# A nanobody against an NfeD-like domain

The surface this nanobody covered was a stretch of beta strands and neighboring loops, mixing charged and hydrophobic side chains. It belonged to the NfeD-like C-terminal domain-containing protein of Nocardia seriolae. All structures and binding effects here came from prediction, not laboratory measurement.

Target: MAADVIGKYARVTAAITPGHLGEVVIEVRFGTERFLARAADGESTIPKHAQVLVTDSLGGRTVEVVLVK

Starting nanobody: EVQLVESGGGVVQPGGSLRLSCAASGFTISKYAMYWYRQAAGIERELIASIYKDGLAYYVDSVKGRFTISRDNSENTMYLQMNSLRAEDTGLYYCAKKDLEGGVVLGAADIITYWGQGTLVTVSS

Computed backbone of the complex, before any changes:
């Protein structure tokens, strides 16, 4: 379920830019799964390979993420 | 002090419509992502819609096409227009703000969510 990914760390596999969904991979019960991703602040650019935290599920296999330092 | 006050809930028949309001104070709503959640009895609170700083909105599949999130920045108020209501839409509806202005966190413990008190929507035949 999409709620199972909230609070997990993920790795960016396609950059997230304002107005454009990127892509992340998240470790789930039976391996890894790809999700479309949007920055939680709506304006950050998050580059490929960055570590992010999943802050919510947006439906349609899309997650909201925030950059982790 | 951040405050969120929901209003507009009530009793409506299936197929009916309601518009919920979320009056915000202590911050400017256009600077943050804003959210609507709902909680049915015996179920965890679930996200149903979000609107971001750029004005784009996202919806979960169960409400897509029926609900519309919007905001009026001059009134510092967010809305949820709910159409074609169904019995499964019954629940307590909350608006929320996440404290992510800087766009970076150290970990999950740094994410602070502010909630309103909720407004009850009952869809009954």
């Amino acid at each position: 379920m999409a709620a199972d990914v909230i609070g997990k760390y993920a790795r960016v596999t396609a950059a997230i830019t304002p107005g454009h969904l990127g892509e992340v991979v998240i470790e789930v019960r039976f391996g890894t799964e790809r999700f479309l991703a949007r920055a939680a602040d709506g304006e950050s650019t998050i580059p490929k390979h960055a570590q992010v935290l999943v802050t919510d599920s947006l439906g349609g296999r899309t997650v909201e993420v925030v950059l982790v330092k | 002090e951040v405050q969120l006050v929901e209003s507009g809930g009530g009793v409506v028949q299936p197929g009916g419509s309601l518009r919920l309001s979320c009056a915000a104070s202590g911050f400017t709503i256009s600077k943050y992502a804003m959210y609507w959640y709902r909680q049915a009895a015996g179920i965890e609170r679930e996200l149903i819609a979000s609107i971001y700083k750029d004005g784009l909105a996202y919806y979960v599949d169960s409400v897509k096409g029926r609900f519309t999130i919007s905001r009026d920045n001059s009134e510092n108020t967010m809305y949820l227009q709910m159409n074609s209501l169904r019995a499964e839409d019954t629940g307590l509806y909350y608006c929320a703000k996440k404290d992510l202005e800087g766009g970076v966190v150290l970990g999950a413990a740094d994410i602070i969510t502010y909630w309103g008190q909720g407004t009850l929507v009952t869809v009954s035949s």

Each step changed the baseline, meaning the best design so far. Residues belong to the binder unless marked as the target's.

## 1. Tyr52 and Tyr59

We began with arginine in place of Tyr52 and aspartate in place of Tyr59, both in CDR2. Tyr52 had packed against target Arg38, Ala40 and Leu58 and hydrogen-bonded to target Glu64; Tyr59 had grazed target Leu58 and Gly59.

The variant's predicted affinity decreased sharply. No reliable pose emerged, and the pairing left each change's share unclear.

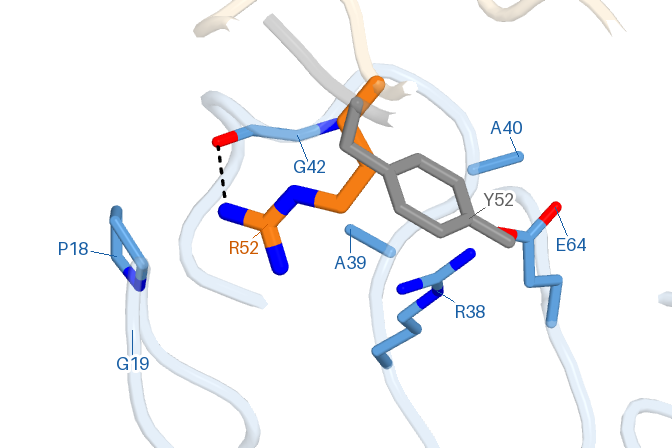
Arginine (orange) in place of Tyr52 (gray), with target residues in blue, including Arg38 and Glu64. Only one of the repeated predictions is pictured each time, with dashes for its possible hydrogen bonds; the text follows the consensus of the predictions, so the two can differ.

## 2. Leu56

Next came glycine in place of Leu56, a CDR2 residue that had brushed target Gly19 and Arg38.

The modeled complex suggested essentially unchanged binding. Glycine made no consistent contact, so the leucine probably contributed little.

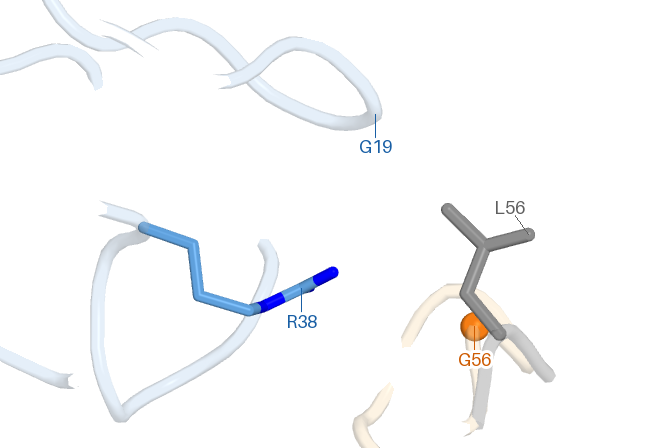
Glycine in place of Leu56, with target Gly19 and Arg38.

## 3. Tyr52

Serine in place of Tyr52 removed the ring that had lain against target Arg38, Ala40 and Leu58.

With serine there, predicted binding fell steeply, and the complex could not be modeled confidently. Serine kept a hydroxyl but was presumably too short to fill the space or reach target Glu64.

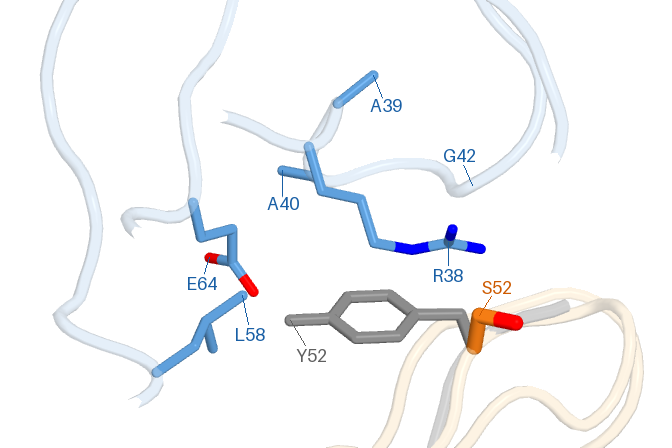
Serine in place of Tyr52, overlaid on the baseline pose, with target Arg38, Leu58 and Glu64.

## 4. Leu106 and Ala108

CDR3 received serine in place of Leu106 and proline in place of Ala108. The leucine had skimmed target Tyr9, Val68 and Lys69; the alanine had rested on target Leu53.

Predicted affinity increased, and this variant became the baseline. Both positions kept their partners, so contacts did not explain the gain. Proline may have stiffened the loop, or serine may have better suited an exposed position.

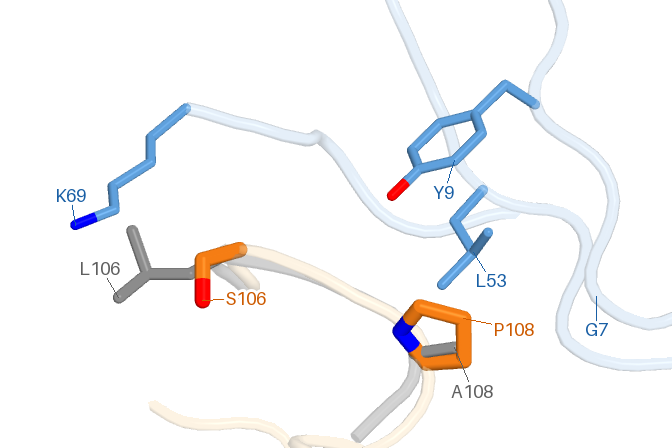
Serine in place of Leu106 and proline in place of Ala108, with target Tyr9, Leu53 and Lys69.

## 5. Ala33

In CDR1 came proline in place of Ala33, which had lightly touched target Ala40.

The model suggested binding comparable to the baseline. Proline met target Asp41, and Lys98 gained packing against target Thr55, apparently to little benefit.

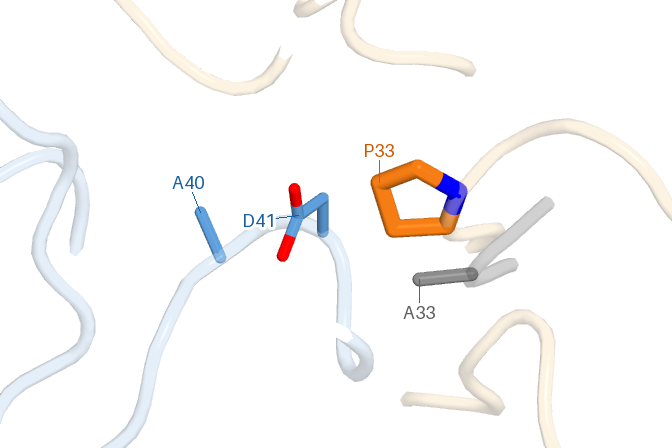
Proline in place of Ala33, with target Ala40 and Asp41.

## 6. Tyr58 and Val105

This step combined phenylalanine in place of Tyr58 (CDR2) with threonine in place of Val105 (CDR3). Tyr58 had leaned on target Leu58 and hydrogen-bonded to its backbone. Val105 had packed against target Val66 and formed backbone-to-backbone hydrogen bonds with target Leu67 and Lys69.

With both in place, predicted binding stayed level. Phenylalanine contacted target Leu21, Arg38 and Leu58, while threonine kept the backbone bonds and touched target Leu53, Val66 and Val68. Preserving the ring and the strand-favoring branched shape probably sufficed.

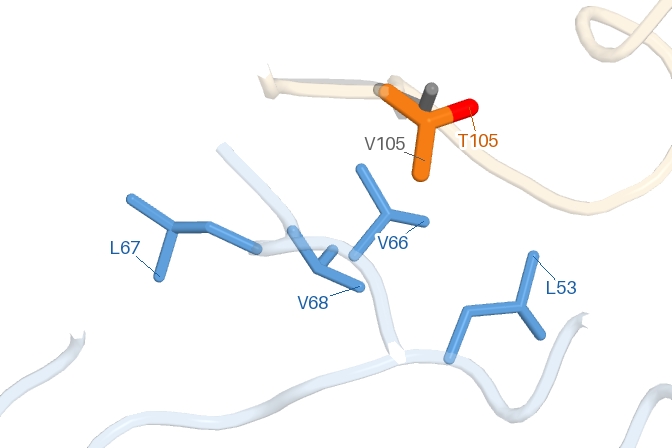
Threonine in place of Val105, with target Leu53, Val66, Leu67 and Val68.

## 7. Tyr58 and Gly107

Tryptophan in place of Tyr58 came with isoleucine in place of Gly107. The tyrosine had engaged target Leu58; the CDR3 glycine had grazed target Tyr9 and Leu53.

The variant's computed affinity decreased. Tryptophan still packed against target Leu58 but lacked the hydrogen bond, and isoleucine remained peripheral. Phenylalanine had lacked that bond too, so bulk at either position seemed a likelier cause, despite contacts gained elsewhere.

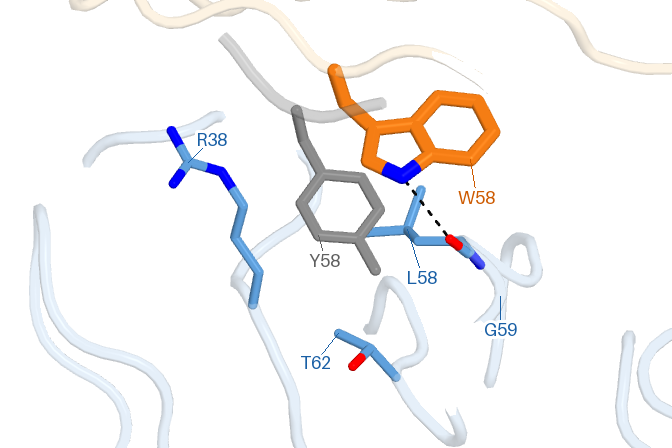
Tryptophan in place of Tyr58, with target Arg38, Leu58 and Thr62.

## 8. Lys53

Then came proline in place of Lys53, a CDR2 residue that had packed against target Glu43 and formed a salt bridge with it.

The modeled complex suggested much tighter binding, and the proline joined the baseline. It sat against target Gly42, while Tyr52 gained packing with target Leu58 and Ile111 left target Leu53. Proline's restricted backbone may have steadied neighboring Tyr52, outweighing the lost salt bridge.

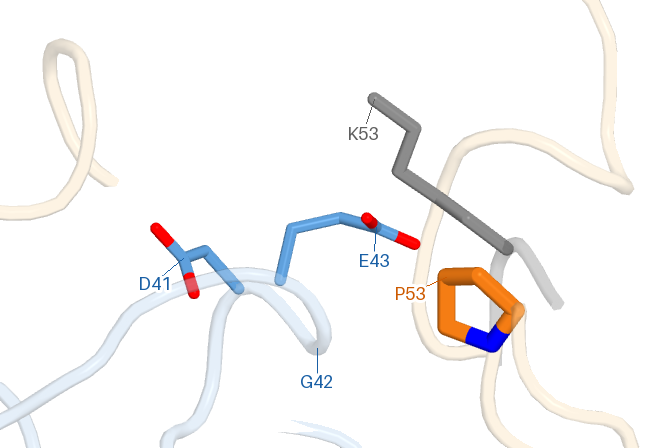
Proline in place of Lys53, with target Asp41, Gly42 and Glu43.

## 9. Tyr52 and Val105

Methionine in place of Tyr52 was paired with tryptophan in place of Val105. The tyrosine had engaged target Arg38, Leu58 and Glu64; the valine had lain along target Val66, Leu67 and Lys69.

With these in place, predicted binding fell dramatically. There was no trustworthy pose, and either change could have disrupted its patch.

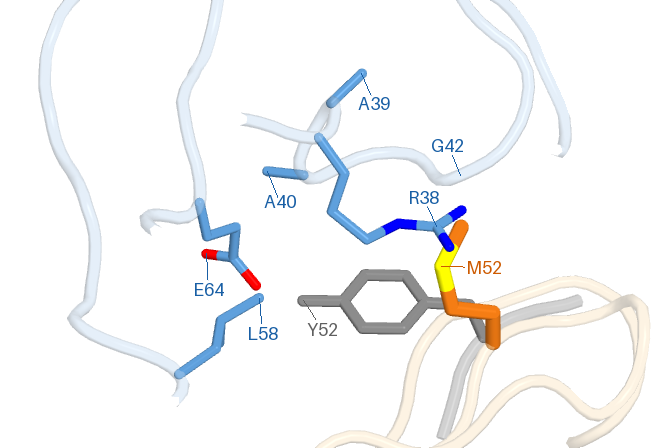
Methionine in place of Tyr52, overlaid on the baseline pose, with target Arg38, Leu58 and Glu64.

## 10. Tyr52

Methionine in place of Tyr52 now came alone, removing the ring against target Arg38 and Leu58 and the hydroxyl bonded to target Glu64.

Predicted affinity decreased greatly. Methionine only skimmed target Ala39, Gly42 and Glu64. Asp54 lost its salt bridge to target Arg38, and Tyr58 its packing with target Leu21 and Thr62. The rigid tyrosine apparently organized its neighbors in a way a flexible chain could not.

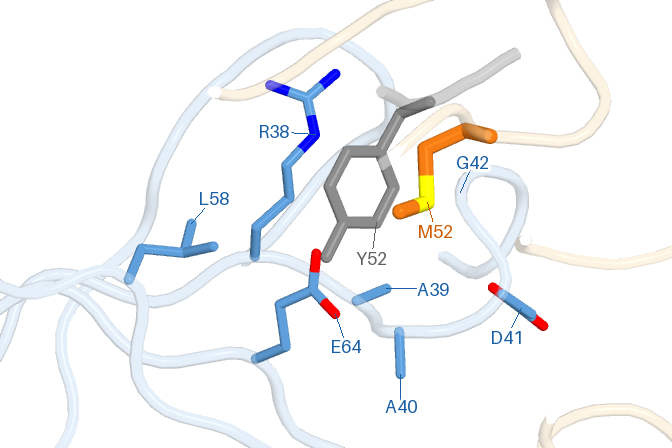
Methionine in place of Tyr52, with target Arg38, Ala39, Gly42 and Glu64.

## 11. Tyr35 and Gly107

Here we had lysine in place of Tyr35 and asparagine in place of Gly107. The CDR1 tyrosine had packed against and hydrogen-bonded to target Glu64; the glycine had brushed target Tyr9 and Leu53.

The model suggested looser binding than the baseline. Lysine formed salt bridges with target Asp56 and Glu64, asparagine found no stable partner, and Tyr58 left target Leu21. The charge pairs perhaps failed to repay the ring's loss, though asparagine may also have contributed.

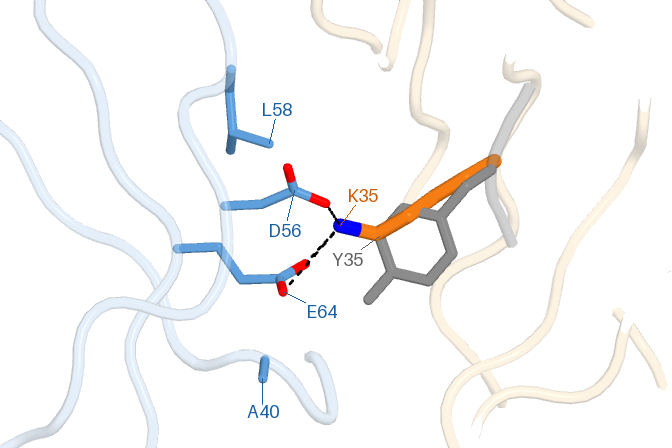
Lysine in place of Tyr35, with target Asp56 and Glu64.

## 12. Lys98 and Leu100

CDR3 took asparagine in place of Lys98 and tyrosine in place of Leu100. Lys98 had formed salt bridges with target Asp56 and Glu64 and hydrogen-bonded to the backbone of target Thr55. Leu100 had rested on target Ala40.

With this pair, computed binding fell severely, leaving no dependable pose. Losing the positive charge between two acids was a plausible cause, but crowding by tyrosine could not be excluded.

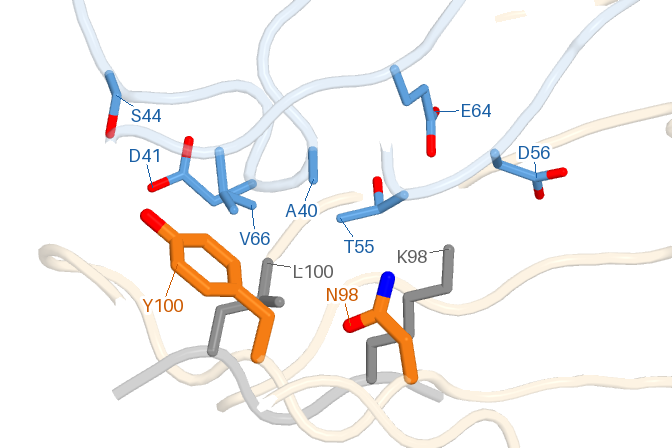
Asparagine in place of Lys98 and tyrosine in place of Leu100, with target Ala40, Asp56 and Glu64.

## 13. Leu56 and Gly107

Isoleucine in place of Leu56 accompanied serine in place of Gly107. The leucine had grazed target Gly19 and Arg38, the glycine target Tyr9 and Leu53.

Predicted affinity was maintained. Isoleucine brushed target Arg38 and serine kept glycine's faint contacts, consistent with both lying at the rim.

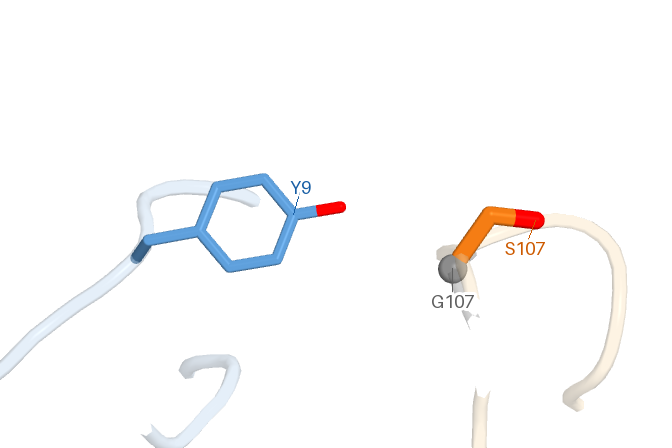
Serine in place of Gly107, with target Tyr9.

## 14. Gly107

Alanine in place of Gly107 added a methyl group where glycine had scarcely reached target Tyr9 and Leu53.

The modeled complex suggested no appreciable change in binding. Those contacts stayed slight, so there seemed to be room for a small side chain but no reward.

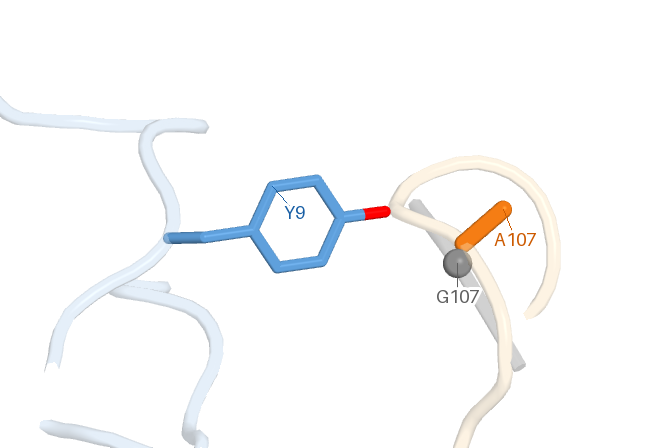
Alanine in place of Gly107, with target Tyr9.

## 15. Val104

Next was serine in place of Val104, a CDR3 residue that had packed against target Leu67 and Lys69.

With serine present, predicted binding held steady. Both contacts persisted, and Leu100 gained one with target Val66. Position 104 apparently did not need a hydrophobic side chain.

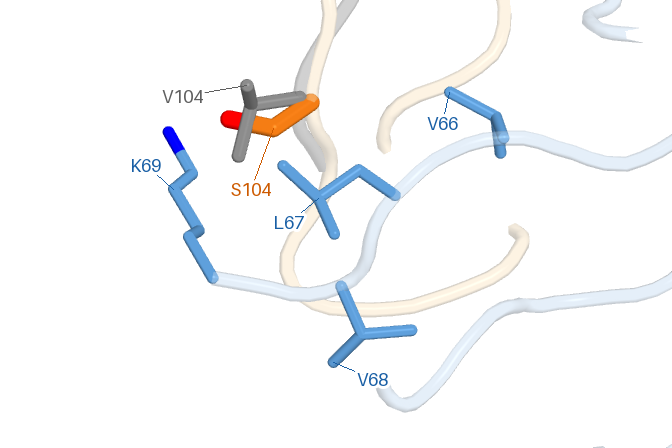
Serine in place of Val104, with target Val66, Leu67 and Lys69.

## 16. Pro108

Leucine in place of Pro108 changed the CDR3 residue resting on target Leu53.

The variant's predicted affinity was about the same. Leucine reached target Gly7, Leu53 and Thr55, and nearby residues added contacts without evident benefit. Proline's rigidity therefore seemed dispensable in this baseline.

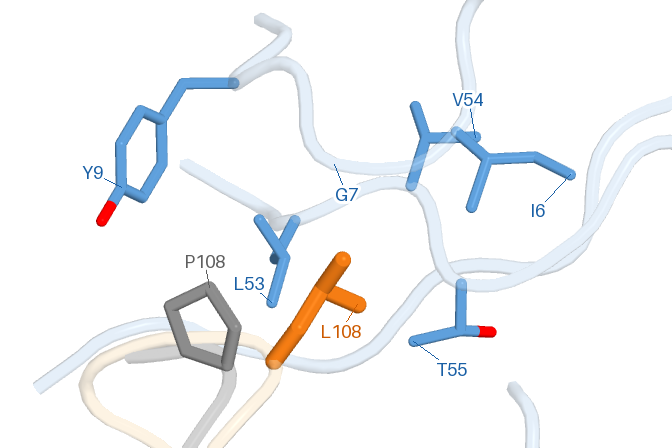
Leucine in place of Pro108, with target Gly7, Leu53 and Thr55.

## What this target wanted

The best design came from step 8, carrying proline in place of Lys53, serine in place of Leu106 and proline in place of Ala108. Its interface was modeled confidently, and its predicted binding far exceeded the start's.

Final nanobody: EVQLVESGGGVVQPGGSLRLSCAASGFTISKYAMYWYRQAAGIERELIASIYPDGLAYYVDSVKGRFTISRDNSENTMYLQMNSLRAEDTGLYYCAKKDLEGGVVSGPADIITYWGQGTLVTVSS

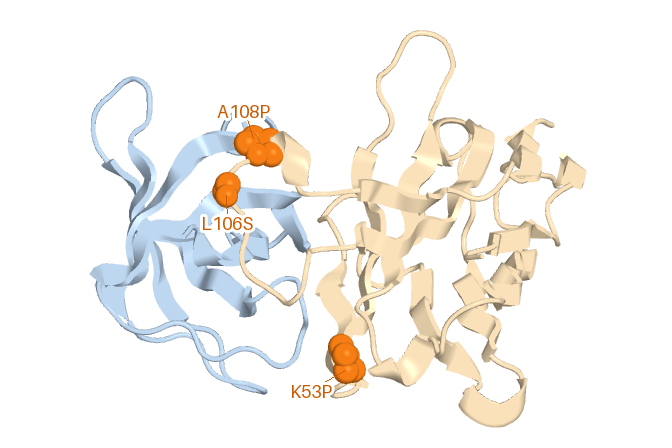
The final complex, with the target pale blue, the binder pale orange and changed side chains as orange spheres.

The predictions favored tyrosines at 35 and 52 hydrogen-bonding to target Glu64, with Lys98 bridging that acid and target Asp56. Only for Tyr52 did single changes establish the preference. They also favored proline at 53, tyrosine or phenylalanine at 58, and valine or threonine at 105, paired with the target's backbone. Ser106 and Pro108 helped as a pair, while positions 56, 104 and 108 tolerated alternatives and 107 accepted small residues.

Above all, the predictions argued against replacing Tyr52. Less certainly, because these changes came in pairs, they discouraged removing Tyr35 or Lys98 and adding bulk at 58, 100, 105 or 107. Extra contacts alone did not ensure better predicted binding.